The target is glutathione S-transferase omega from a gastropod, shown here as one stretch of chain: CELFLLLGSAFPPLKPGVLRLYSMRFCPFAQRTRLVLAHKNIPFETINIHLLKKPDWFLEKNPNGTVPVLELDNKIIYESTATCEWLDDVYTQNRLQPTDPYVKAWDRILLEYFGKV

The binder is a 79-residue miniprotein built from three helices, and it starts as: MSEEEEEEEEEAMEKLLKEQEEWIEDALDEETDDEEKKREFKRMFRSALDEYLSFKGSISGFLRFLFLLQDKLVKFLRQ

Computed backbone of the complex, before any changes:
């Protein structure tokens, strides 16, 4: 289930234990978080925020006014890289962080290569 | 890495790829009606994907590769 909220929309209460993603459907940074969630089979609910007409309460979640933002109980995580790393640390199934240093080195080499194209 | 672990990682990469391909298709359709422009990006995506897969990288590396392609899509659409 996903909700689409804009300026003037009330804050939808967060149920205890429910992981919430504040997102935008076609935002590439939020899509990074969605890919990790899908990879780990994590259940979550989505609130889509209007980029140009953000609800005022959203700025209290992330003062930068950007997505993705994850919220779980009293925890708020924003910045796409941070959300991905936090998910990998908290939900240890299908671990993304490589443990083999050689694999890790080659992951970096490939990122450099494809980053230039 | 065992044969079983290799199969599990390949399945995970296929799942991520399916999610990303669906998102790309939807993003292209949302942003433009120019069929040739959409076809051009899909060709670039497929070519880069085929090259990446030839290196047999890790699932973590593959995910980061998908993140790079998201950045390229954004730049491509702003042209």
């Amino acid at each position: 289930c996903e909700l689409f909220l804009l300026l003037g929309s009330a804050f939808p209460p967060l149920k205890p234990g429910v992981l919430r993603l504040y997102s935008m459907r076609f935002c590439p940074f939020a899509q990074r978080t969605r890919l990790v969630l899908a990879h780990k089979n994590i259940p979550f609910e989505t609130i889509n925020i209007h980029l140009l007409k953000k609800p005022d309460w959203f700025l209290e979640k992330n003062p930068n006014g950007t997505v993705p933002v994850l919220e779980l109980d009293n925890k708020i995580i924003y910045e796409s890289t941070a959300t991905c790393e936090w998910l990998d640390d908290v939900y240890t199934q299908n671990r993304l962080q490589p443990t083999d240093p050689y694999v890790k080195a080659w992951d970096r080499i490939l990122l450099e290569y494809f980053g230039k194209v | 890495m065992s044969e079983e672990e290799e199969e599990e990682e390949e399945e995970a990469m296929e799942k991520l790829l399916k999610e990303q391909e669906e998102w790309i298709e939807d993003a292209l359709d949302e942003e433009t009606d120019d069929e040739e422009k959409k076809r051009e990006f899909k060709r670039m995506f497929r070519s880069a994907l085929d090259e990446y897969l030839s290196f047999k990288g890790s699932i973590s590396g593959f995910l980061r590769f998908l993140f790079l392609l998201q950045d390229k899509l954004v730049k491509f659409l702003r042209q």

No binder discussed here was ever made or tested; the structures are computed, and so is every effect on binding.

Consider the chemical problem this site poses. The target offers a mostly helical surface with greasy patches: Leu35 and Ala38 in one area, Leu110, Leu111 and Phe114 in another, and Phe26 with Pro28 at an edge. Among them sit polar and charged groups, including Gln31, Arg32, His39 and Asp107, and stretches of backbone that can still form hydrogen bonds. A binder has to cover the greasy parts without stranding the polar ones. In the starting model, helix 1 of the binder runs over Phe26, Gln31 and Leu35, helix 2 covers Leu110 and Phe114, and helix 3 reaches from Pro28 across to Val117. We change the binder's side chains and ask what each replacement does, always against the best design so far, which we call the baseline.

We begin in helix 1 with E19I. The E19I variant is thought to leave this binder better able to bind the target. In the starting model Glu19 rests against the target's Ala38; Ile19 rests against Leu35 instead, and the binder's Lys15 now packs on Ala38. A likely reason is that a greasy side chain suits this nonpolar neighborhood better than a charged one. Ile19 joins the baseline.

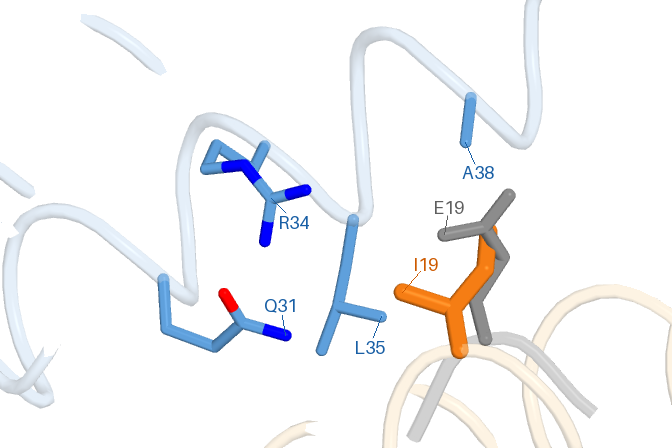
E19I in close-up, with the old side chain in gray, the new one in orange and the target's Gln31, Arg34, Leu35 and Ala38 in blue. Only one of the repeated predictions is pictured each time, with dashes for its possible hydrogen bonds; a bond that most other predictions lack is treated as absent in the text.

Next comes Y52F, in helix 2. When introduced into this binder, Y52F is predicted to have about no effect on binding to the target. Tyr52 lies on the target's Leu110 and Phe114, and Phe52 lies on the same two residues. The replacement removes only a hydroxyl, which has no target contact of its own in the model, so the aromatic ring probably does the work here. The baseline keeps Tyr52.

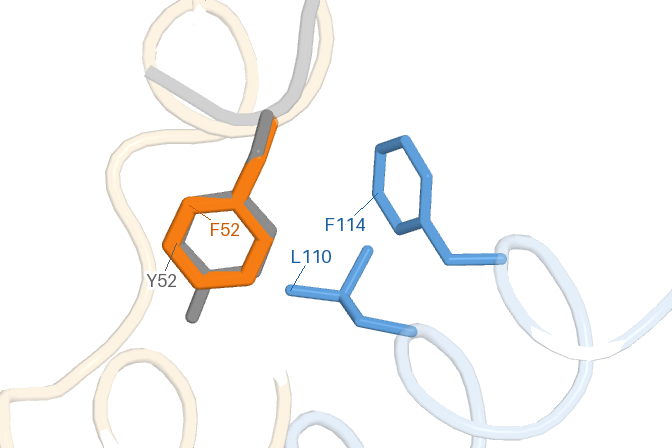
Y52F in close-up, with the target's Leu110 and Phe114.

A48S is also in helix 2, one turn earlier. The thing to know about A48S is that it is predicted to leave the interaction with the target about as it was. Ala48 only grazes the target's Phe114, and Ser48 does the same. A small polar group at the fringe has little to gain or lose, which probably explains the result. Ala48 stays.

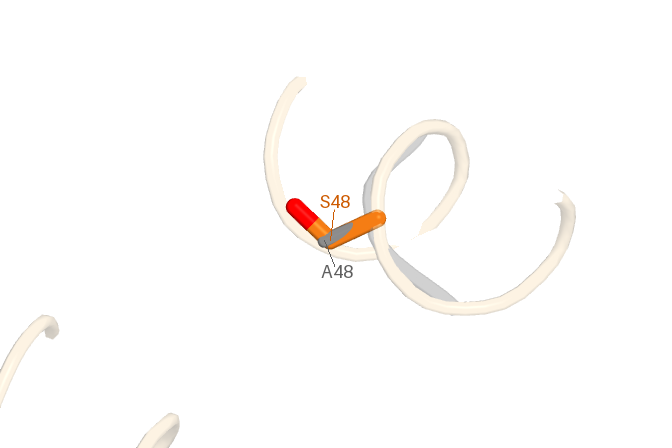
A48S in close-up, where no target residue is close enough to be drawn.

E7R reverses a charge near the start of helix 1. Flagging E7R: probably indistinguishable from the baseline, by prediction. Neither Glu7 nor Arg7 has a lasting contact with the target, so even a full swap from negative to positive has nothing nearby to act on. Glu7 remains.

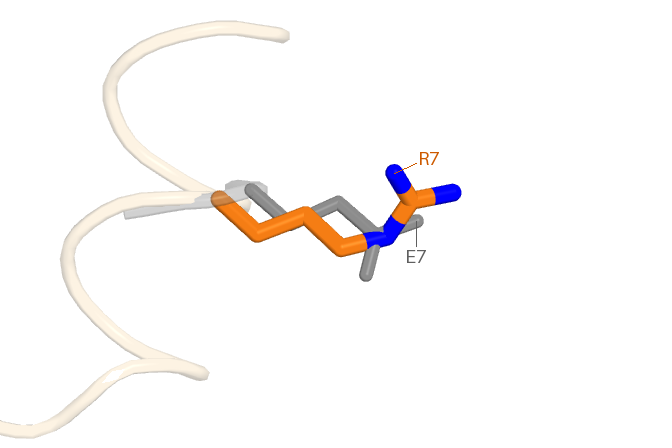
E7R in close-up, where no target residue is close enough to be drawn.

Now Q20Y, beside Ile19 in helix 1. With Q20Y installed, the binder is predicted to prove a far inferior one. Gln20 hydrogen-bonds to the target's Gln31. Tyr20 loses that bond and merely brushes Leu35, although the binder's Gln70 picks up a hydrogen bond to the backbone of Pro28. The bulky, rigid ring may simply be a poor fit here. The baseline keeps Gln20.

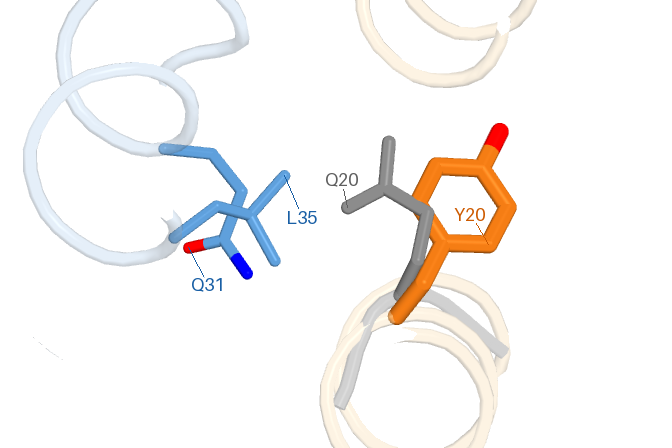
Q20Y in close-up, with the target's Gln31 and Leu35.

D26E lengthens an acidic side chain further along helix 1. With D26E, the binder is expected to bind about as tightly as the baseline. Asp26 packs on the target's Phe26; Glu26 keeps that contact and adds a salt bridge with Arg25, while the binder's Ser60 gains a hydrogen bond to Asp107. On paper this looks like a gain. Salt bridges at a surface often pay back much of their value in lost contact with water, which may be why the prediction hardly moves. Asp26 stays.

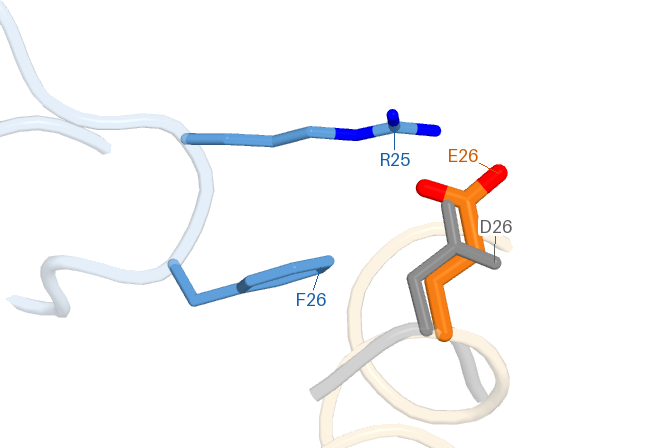
D26E in close-up, with the target's Arg25 and Phe26.

We return to position 19 with I19T. The I19T variant is thought to leave this binder less able to bind the target. Thr19 still touches Leu35, as Ile19 does, but the binder's Lys15 no longer packs on Ala38. Threonine is smaller and more polar than isoleucine, so it probably covers the greasy surface less well. Ile19 holds its place.

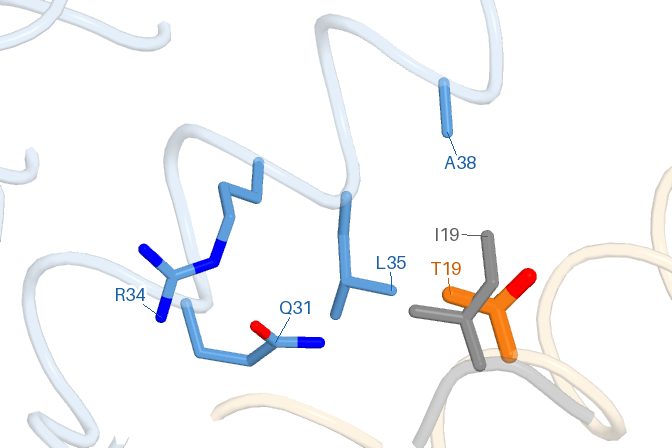
I19T in close-up, with the target's Gln31, Arg34, Leu35 and Ala38.

The next variant, I59L + K72V, makes two replacements in helix 3. When introduced together, I59L + K72V are predicted to impair binding to the target. Leu59 packs on the target's His39 just as Ile59 does. Lys72, by contrast, packs on Val117, and Val72 has no lasting contact at all. The shorter side chain may fall short of Val117, but with both changes made at once we cannot say which one costs more. The baseline keeps Ile59 and Lys72.

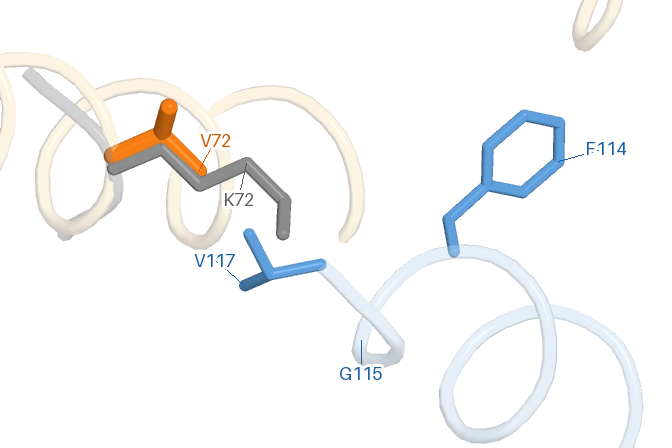
K72V in close-up, with the target's Phe114, Gly115 and Val117.

L16E + F55V touches two helices at once. The thing to know about L16E + F55V is that the pair is predicted to weaken the interaction with the target severely. Leu16 packs on the target's Leu35 and His39, and Phe55 on Leu110 and Phe114. With both replaced, the model no longer settles on a trustworthy placement, so there are no new contacts to read. Glutamate brings a charge to a greasy spot and valine is much smaller than phenylalanine; either could hurt, and the pair does not separate them. Leu16 and Phe55 stay.

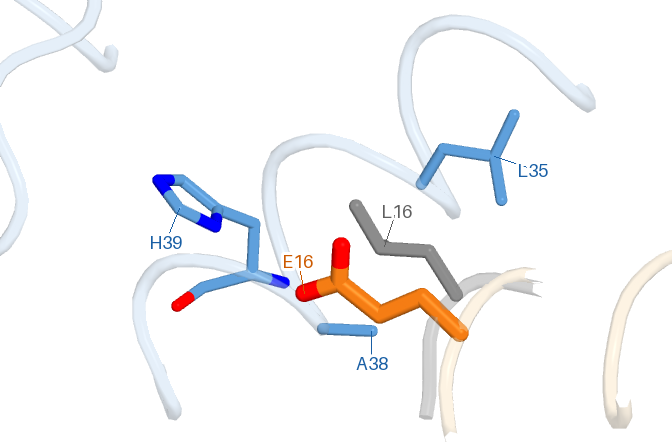
L16E in close-up, with the variant laid onto the earlier design's pose and the target's Leu35, Ala38 and His39 shown.

L63F + F65H is another pair in helix 3. Flagging L63F + F65H: probably far looser than the baseline, by prediction. Phe63 keeps Leu63's contacts with Leu35 and Leu96 and adds Val36 and His39; His65 still packs on Phe114, as Phe65 does. Ser60 even gains a hydrogen bond to Asp107. Elsewhere, Lys15 loses Ala38 and Phe67 loses Leu35. The larger ring at 63 may disturb its neighbors, and histidine is more polar than phenylalanine, but the blame cannot be divided. Neither change is kept.

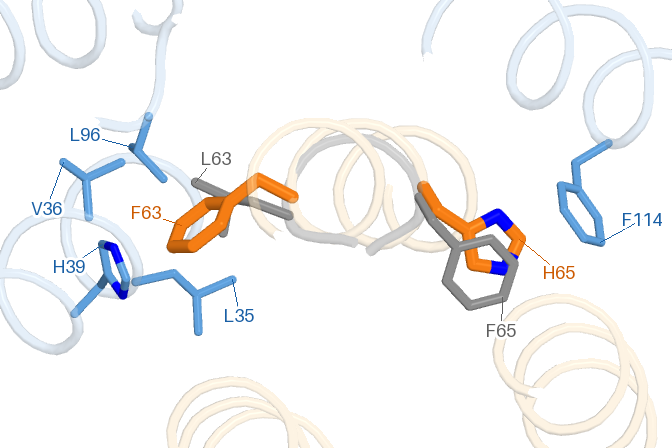
L63F and F65H in close-up, with the target's Leu35, Val36, His39, Leu96 and Phe114.

Q20H puts a smaller aromatic ring where tyrosine was tried. With Q20H installed, the binder is predicted to prove an inferior one, though the drop is milder than with Tyr20. His20 also gives up the hydrogen bond to Gln31 and only skims Leu35. A rigid ring again seems to suit this position poorly. Gln20 stays.

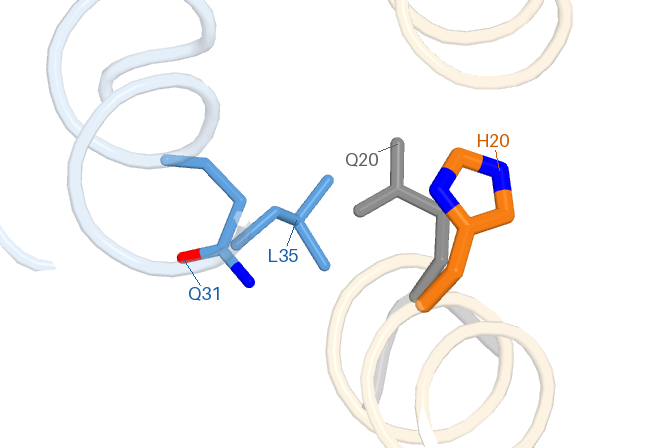
Q20H in close-up, with the target's Gln31 and Leu35.

R64M removes a positive charge from helix 3. With R64M, the binder is expected to bind about as tightly as before. Arg64 packs on the target's Leu111, and so does Met64. Both side chains are long and have a greasy stretch, which is probably all this contact uses. Arg64 stays.

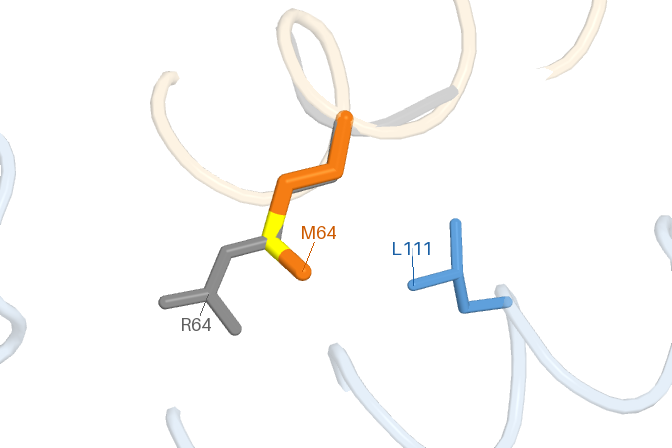
R64M in close-up, with the target's Leu111.

F55M tests helix 2 with a single replacement. The F55M variant is thought to leave this binder about as able to bind the target as the baseline. Met55 keeps Leu110 and Phe114 and adds Tyr113, while Lys15 loses a hydrogen bond to Asn41. Methionine is large, flexible and greasy, so it can plausibly stand in for the ring. Phe55 stays.

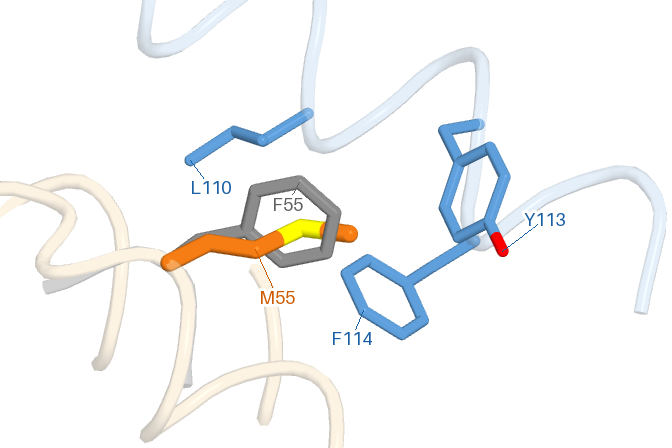
F55M in close-up, with the target's Leu110, Tyr113 and Phe114.

Q20S + S60N pairs a change in helix 1 with one in helix 3. When introduced together, Q20S + S60N are predicted to improve binding to the target. Ser20 loses the hydrogen bond to Gln31 and just grazes Leu35. Ser60 packs on Leu96 and hydrogen-bonds to its backbone; Asn60 lacks that bond but packs on both Leu96 and Pro98, and Ile59 now packs on Leu96 too. The larger Asn60 may cover this loop better, yet the pair leaves each share unknown. Both replacements enter the baseline.

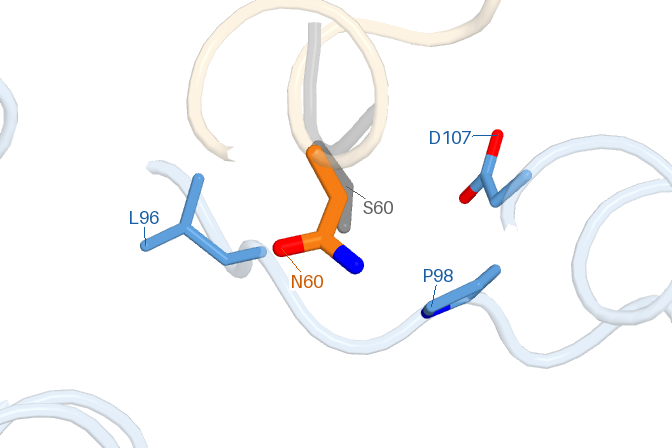
S60N in close-up, with the target's Leu96, Pro98 and Asp107.

W23R replaces the large aromatic residue of helix 1. The thing to know about W23R is that it is predicted to weaken the interaction with the target drastically. Trp23 packs on Phe26, Pro28 and Gln31, and its side chain hydrogen-bonds to Gln31 and to the backbone of Arg25. Arg23 keeps only its contacts with Gln31, and its positive charge sits near the target's Arg34. Losing a broad greasy surface and gaining a like-charged neighbor are both plausible costs. Trp23 stays.

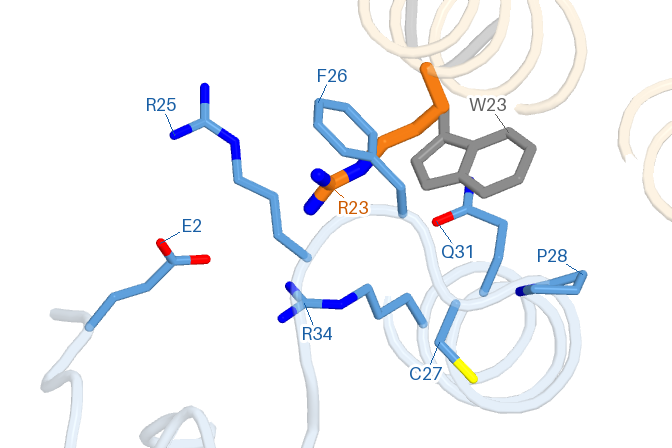
W23R in close-up, with the target's Glu2, Arg25, Phe26, Cys27, Pro28, Gln31 and Arg34.

A27V enlarges a small side chain in helix 1. Flagging A27V: probably indistinguishable from the baseline, by prediction. Ala27 and Val27 both pack on Phe26, while the neighboring Asp26 loses its own contact there. The added bulk may be offset by that loss. Ala27 stays.

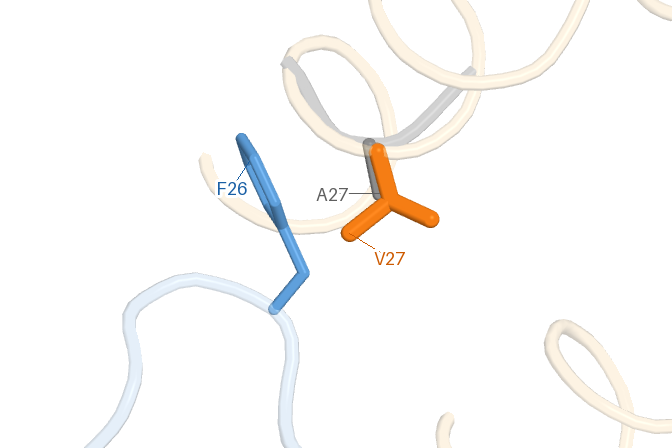
A27V in close-up, with the target's Phe26.

L68R places a charge in helix 3. With L68R installed, the binder is predicted to prove roughly an equivalent one. Leu68 packs on Leu111, Phe114 and Gly115; Arg68 keeps Leu111 and Gly115 but gives up Phe114. The greasy part of arginine's long chain may make up for some of the lost leucine. Leu68 stays.

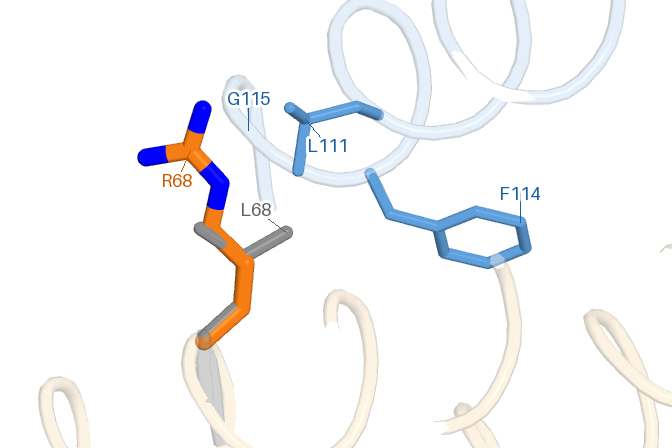
L68R in close-up, with the target's Leu111, Phe114 and Gly115.

The best design overall therefore carries E19I + Q20S + S60N, and it is predicted to bind far better than the starting one: MSEEEEEEEEEAMEKLLKISEEWIEDALDEETDDEEKKREFKRMFRSALDEYLSFKGSINGFLRFLFLLQDKLVKFLRQ

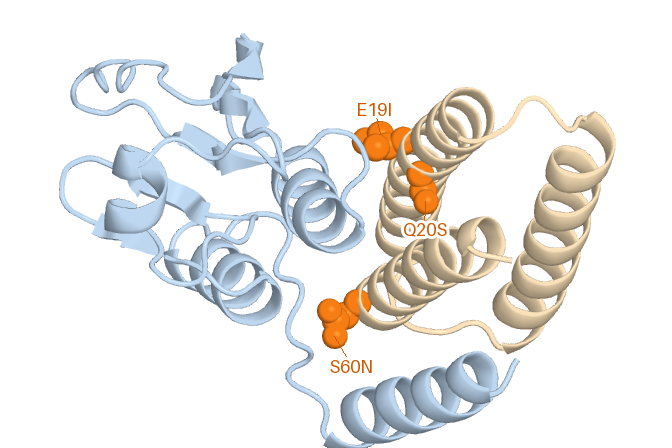
The whole final complex, with the target in pale blue, the binder in pale orange and the side chains that differ from the start as orange spheres.

What does this target want from a binder? The predictions favor a greasy, branched side chain at 19, facing Leu35, where isoleucine does better than either glutamate or threonine. They favor a broad aromatic at 23, over Phe26 and Pro28, and warn against arginine there. At 20 they disfavor the rings of tyrosine and histidine; serine is acceptable alongside Asn60, but its own share is unknown. At 55 a large greasy side chain serves, whether phenylalanine or methionine, and at 52 an aromatic ring works with or without its hydroxyl.

Other lessons are less certain because changes came together. Keeping Leu16, Leu63 and Phe65 looks prudent, as does keeping Ile59 with Lys72, and Asn60 is promising near Leu96 and Pro98. Positions 7, 48 and 64 tolerate the replacements tried, as do 26, 27 and 68. The broad advice is to cover the greasy patches with side chains that fit, to avoid putting charge where Trp23 sits, and not to assume that an extra contact means a predicted gain: Glu26 adds a salt bridge and Phe63 adds neighbors, yet neither variant is expected to bind better.